Nanobody variants against a Clostridium Spo0E family protein

The target was an aspartyl-phosphate phosphatase Spo0E family protein from Clostridium.

Target sequence: MYLPQKYINKEKYMNLKLRIINKELESLRALLHFLLNHKDPTDKMVVCCSQQLDEVIVKYQKIKATCKKAA

Starting nanobody (VHH), numbered sequentially along the chain: QVQLQESGGGLVQAGGSLRLSCTTSGRLSNDYAMSWFRQAPGEEREFVGAISWSGGSTDYADSVKGRFTISRDNAKNTFYLQMNSLKTEDTAVYYCAAINLSDADPLAGPDYWGQGTQVTVSS

All structures and binding changes were computed rather than measured, with each outcome reflecting how a structure prediction model scored that variant's interface.

Round 1 made the mutation S54->L in the nanobody's CDR2, where the serine only grazed target E24. Predicted binding was about the same. The leucine rested against target E24 and Q52 and made a backbone hydrogen bond to E24, while binder S52 also gained a hydrogen bond to E24. These additions brought no clear advantage, and the starting design remained the running best.

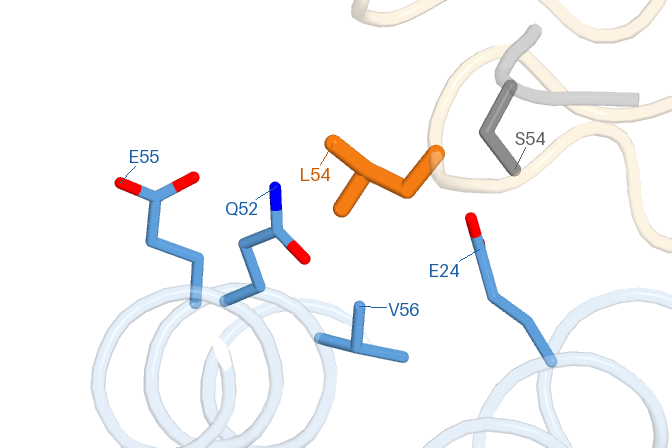
S54->L with the old side chain in gray, the new one in orange, and target E24, Q52, E55 and V56 in blue. Each close-up shows one of several predicted models, with close polar atoms joined by dashes; the text counts only contacts that most of the models share.

Round 2 tried S57->T at a CDR2 serine lying at the fringe of target K23, E24 and S27. The variant was level by the score and was not kept. Threonine made fuller contact with K23 and E24, but its extra methyl group apparently offered little to these charged residues.

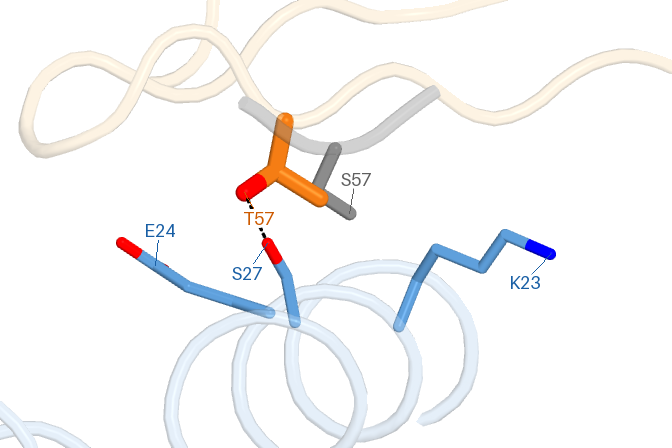
S57->T beside target K23, E24 and S27.

Round 3 introduced G55->T in CDR2, where the glycine had no consistent contact with the target. The variant was predicted to bind better and became the running best. T55 lay against target E24 and L28. Binder S52 gained contact and a hydrogen bond with E24, and binder S57 settled against target K23, although binder D31 lost its salt bridge to target K59. A short side chain probably filled unused space along the target helix, and replacing flexible glycine may also have steadied the loop.

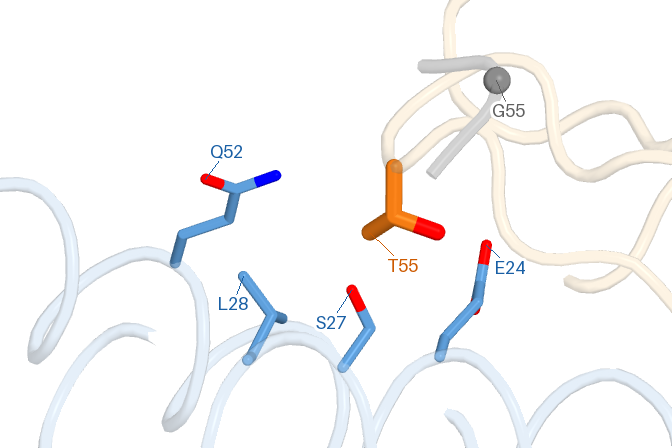
G55->T with target E24, S27, L28 and Q52, the old binder superimposed on the new pose.

Round 4, with T55 now in place, tested S102->T in CDR3, where the serine brushed target K59. The predicted effect was neutral, and the mutation was left out. Threonine sat more firmly against K59, and binder framework residue R45 gained a backbone hydrogen bond to target K12. Neither addition seemed to matter much.

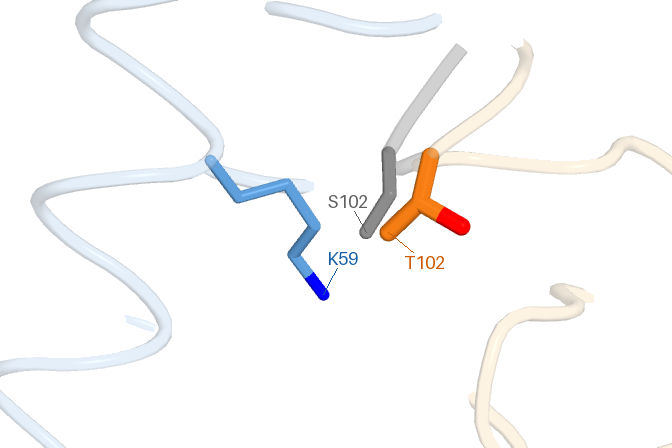
S102->T next to target K59.

Round 5 made S57->W at the CDR2 serine that now leaned on target K23. The variant was inferior to the running best by the score and was dropped. Tryptophan spread across target I20, K23, E24 and S27, and contacts appeared elsewhere, including the salt bridge from binder D31 to target K59. However, binder A50 lost target I20, and binder S52 lost its contact and hydrogen bond with E24. Since threonine had been tolerated here, the bulky ring probably displaced its neighbours from the helix.

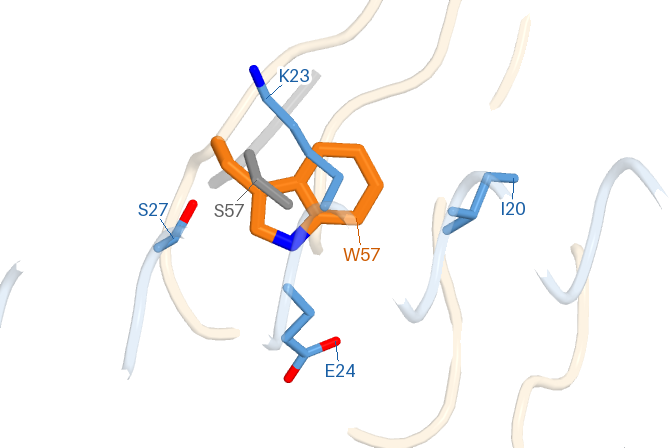
S57->W with target I20, K23, E24 and S27.

Round 6 tested L101->D in CDR3, where the leucine nestled among target K17, I20, I21 and K59. This variant was predicted to bind worse, so leucine stayed. Aspartate kept the I21 contact and formed a salt bridge with K59, but gave up K17 and I20 and placed its negative charge near target E24. Among other shifts in CDR3, binder D103 lost its backbone hydrogen bond to K17. The salt bridge probably could not repay the charge repulsion and the loss of hydrophobic contact.

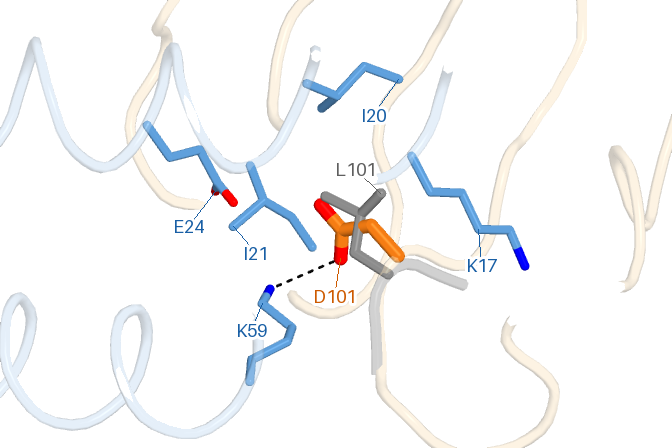
L101->D among target K17, I20, I21, E24 and K59.

Round 7 tried P110->I at a CDR3 proline that rested on target Y13. Predicted binding hardly changed, and the running best stood. Isoleucine also met Y13, while binder P106 lost contact with target A70. One nonpolar side chain appeared to serve about as well as the other against the aromatic ring.

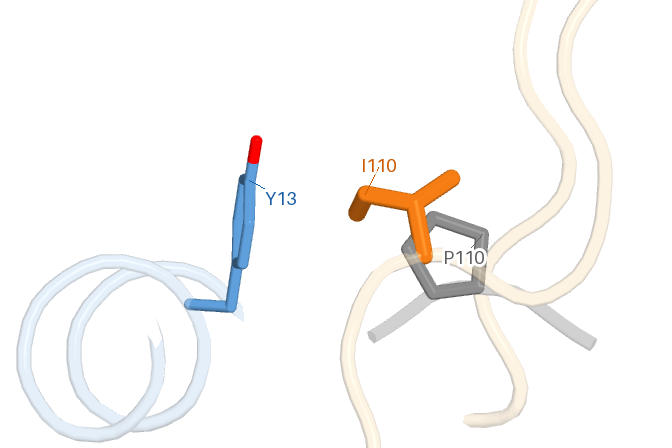
P110->I beside target Y13.

Round 8 made A33->V in CDR1, where the alanine touched target I20. The predicted effect was negative, and the mutation was discarded. Valine still touched I20, but the CDR3 contacts shifted. Binder D103 lost its backbone hydrogen bond to target K17 and binder A104 lost target I63, with binder P106 taking over both interactions and leaving target A70. Binder D31 regained its salt bridge to target K59. Valine branches close to the backbone, and that shape may have nudged the neighbouring loop into a less favorable position.

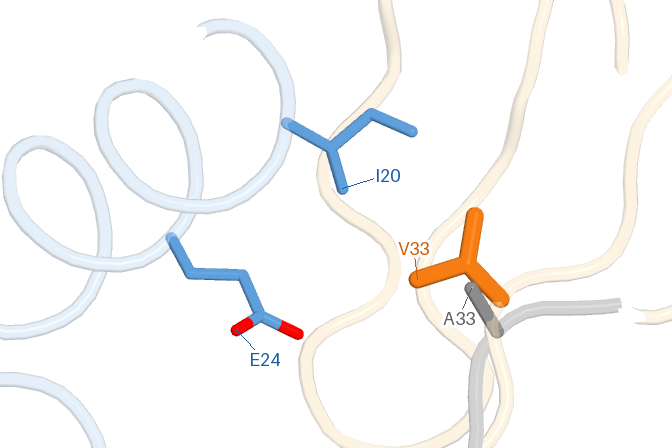
A33->V with target I20 and E24.

Round 9 tested T58->V at a CDR2 threonine in marginal contact with target K23. The variant was equivalent by the score and was not carried forward. Valine was just as peripheral, suggesting that the threonine hydroxyl contributed little to the interface.

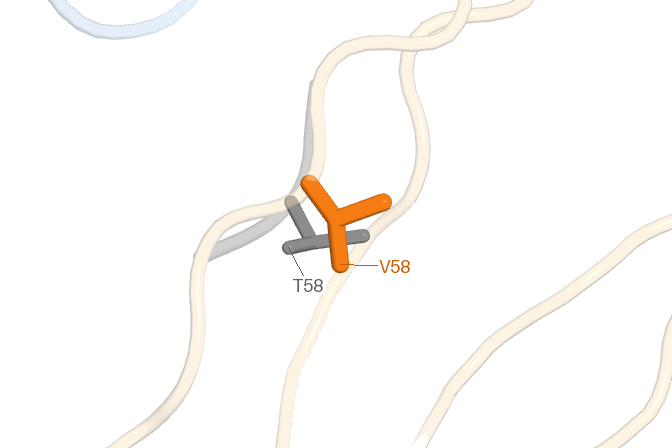
T58->V, with no target residue near enough to be drawn.

Round 10 introduced P110->N, again replacing the CDR3 proline that lay against target Y13. The predicted effect was neutral, and proline was retained. Asparagine had no consistent partner on the target. Binder F37 and R45 picked up target I8, while binder P106 traded target T66 and A70 for K10. Either the contact between position 110 and Y13 was dispensable, or the new contacts made up for it.

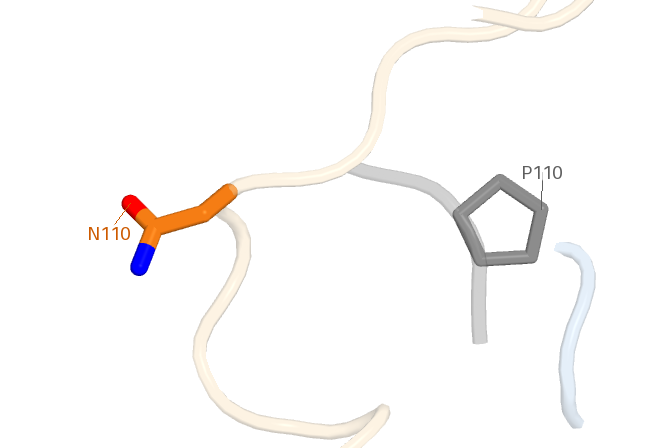
P110->N, with the old binder superimposed on the new pose and no target residue near enough to be drawn.

Round 11 made S52->A in CDR2, where the serine touched target E24 and hydrogen-bonded to it. The variant was predicted to bind about equally well and was not adopted. Alanine kept the contact without the hydrogen bond, and binder L101 lost target K59. Meanwhile, binder T55 formed a hydrogen bond to E24, and binder S57 touched E24 and hydrogen-bonded to target S27. These nearby hydroxyls may have compensated for the one removed.

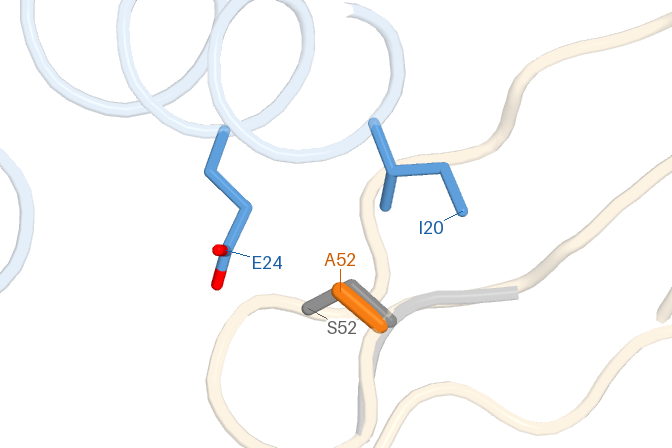
S52->A with target I20 and E24.

Round 12 applied S54->L to the running best carrying T55, in which this CDR2 serine hydrogen-bonded to target E24. The variant was superior by the score and became the running best. Leucine lay against target E24 and Q52, and binder T55 extended its contact to target S27, while binder P106 lost target A70. The same mutation had been neutral in round 1, so its predicted benefit depended on T55. The adjacent side chains may together have formed a better-fitting surface.

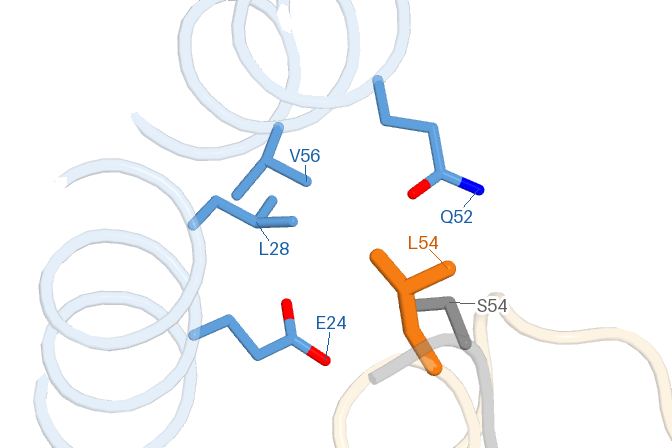
S54->L with target E24, L28, Q52 and V56.

Round 13, on the design with L54 and T55, tried S57->V at the CDR2 serine touching target K23. Predicted binding was essentially unchanged, so serine stayed. Valine reached both K23 and target E24. Binder T58 gained a backbone hydrogen bond to K23, and binder D59 gained a salt bridge to K23 and contact with target R19. Binder A50 lost target I20, however, and binder Y60 lost its backbone hydrogen bond to R19. The gains and losses plausibly cancelled.

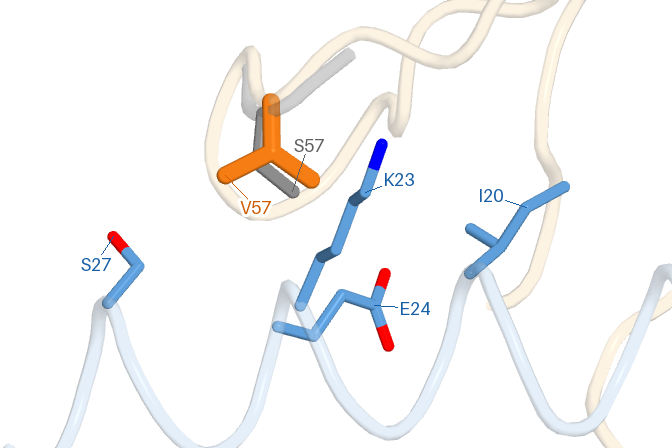
S57->V with target I20, K23, E24 and S27.

Round 14 tested W53->L at a CDR2 tryptophan that made no lasting contact with the target. The predicted effect was positive, and this variant became the running best. Leucine made no lasting contact either, and nothing changed elsewhere in the interface, so the contacts did not explain the result. An indirect effect of the smaller side chain on the loop was one possibility.

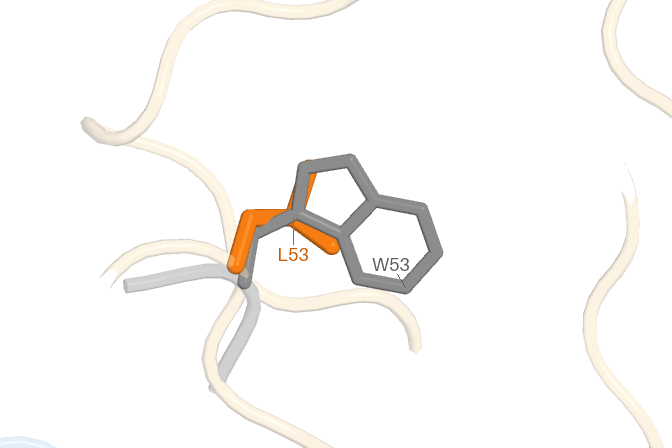
W53->L, with no target residue near enough to be drawn.

Round 15, with L53 carried forward, made T55->R in CDR2, where the threonine sat against target E24, S27 and L28. The variant was predicted to bind worse and was set aside. Arginine kept only L28 and formed no salt bridge with E24 despite its opposite charge. Farther away, binder L107 gained target Y7. The long, flexible side chain probably fitted this patch less closely than compact threonine.

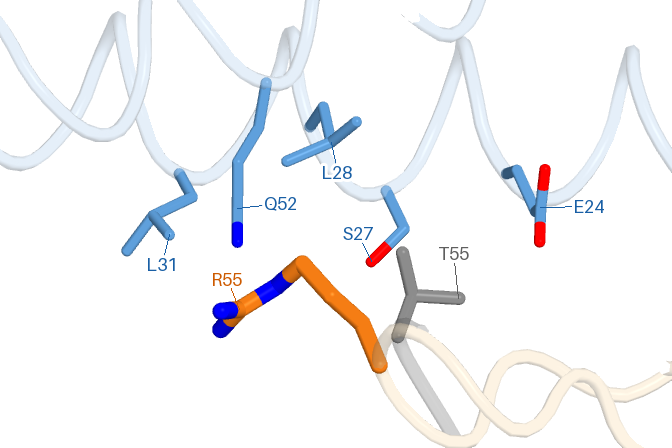
T55->R with target E24, S27, L28, L31 and Q52.

Round 16 tried A33->L at the CDR1 alanine in contact with target I20. The variant was comparable by the score and was not kept. Leucine held I20, while binder A50 lost it and binder L101 lost target I21. Binder Y60 lost its backbone hydrogen bond to target R19, but binder S57 and T58 gained hydrogen bonds to target K23, and binder D31 formed a salt bridge with target K59. Because the larger leucine was tolerated, valine's result in round 8 more likely reflected shape than size.

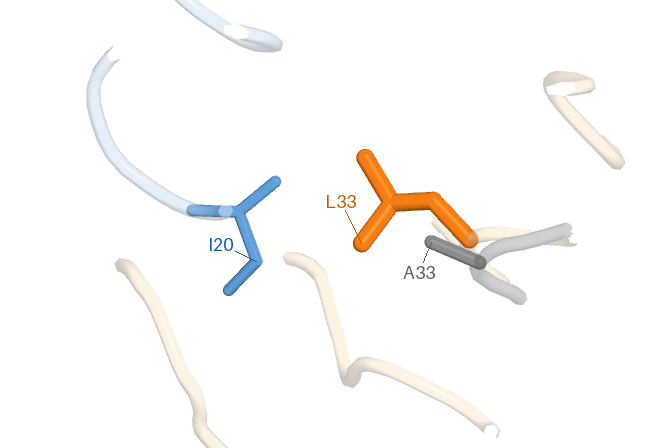
A33->L beside target I20.

Round 17 introduced S52->P at the CDR2 serine that contacted and hydrogen-bonded to target E24. By the score the variant was inferior, and serine was retained. Proline touched target I20 and E24, and binder T55 and S57 formed the same substitute hydrogen bonds seen with alanine. Binder L101 again lost target K59, but this time binder A33 also lost I20 and binder L54 lost E24. Since alanine had been tolerated, the likely cause was proline's rigid ring disturbing its neighbours rather than the missing hydroxyl.

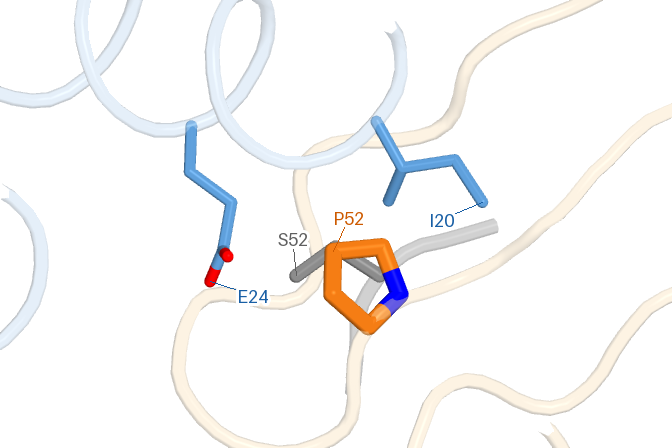
S52->P with target I20 and E24.

Round 18 tested N100->D in CDR3, where the asparagine only skimmed target K17. The predicted effect was neutral, leaving the running best unchanged. Aspartate remained at the edge of K17, apparently too poorly placed to benefit from the lysine's positive charge.

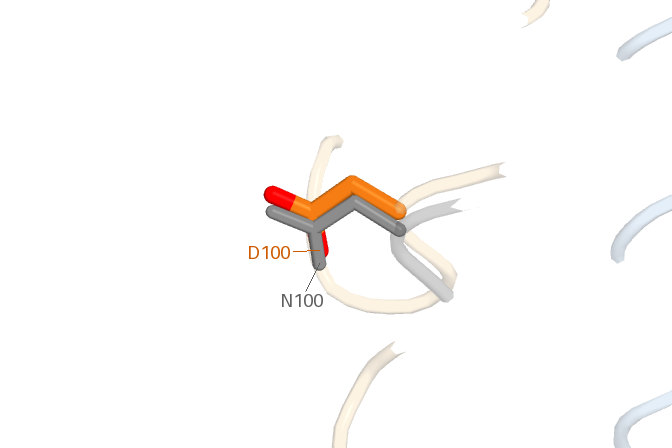
N100->D, with no target residue near enough to be drawn.

The best design overall was the round 14 variant, carrying W53->L/S54->L/G55->T. It was predicted to bind far better than the starting design, and its interface was modelled with moderate confidence.

Final sequence: QVQLQESGGGLVQAGGSLRLSCTTSGRLSNDYAMSWFRQAPGEEREFVGAISLLTGSTDYADSVKGRFTISRDNAKNTFYLQMNSLKTEDTAVYYCAAINLSDADPLAGPDYWGQGTQVTVSS

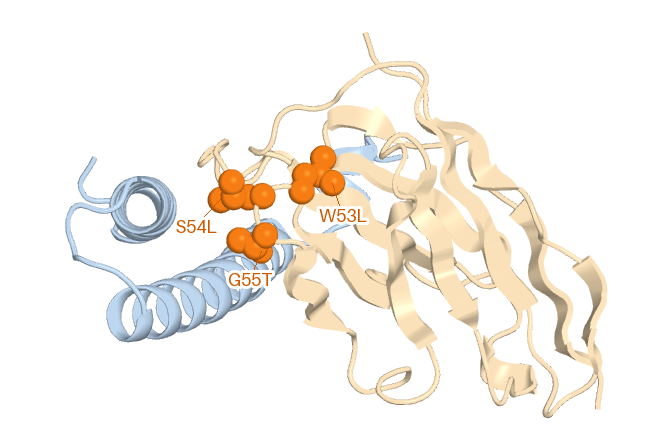
The whole final complex, with the target in pale blue, the binder in pale orange, and the side chains of W53->L/S54->L/G55->T as orange spheres.

The predictions favored a binder that covered the target's helices with nonpolar and compact polar side chains. In the final model, binder L101 lay among target K17, I20, I21 and K59, binder A33 and A50 met target I20, and framework residues F37 and F47 covered target L16. Binder P106 reached target K10, M14 and T66. Polar support included a salt bridge from binder D59 to target R19 and backbone hydrogen bonds from binder D103 and A108 to target K17. Of these binder positions, only 33 and 101 were varied.

In the binder's CDR2, the predictions favored compact threonine at 55 against target E24, S27 and L28, leucine at 54 alongside it, and leucine over tryptophan at 53. Small side chains suited 52 and 57, while 58, 100, 102 and 110 tolerated the substitutions tried. The predictions argued against aspartate at 101, arginine at 55, tryptophan at 57, proline at 52 and valine at 33, even where these made new contacts.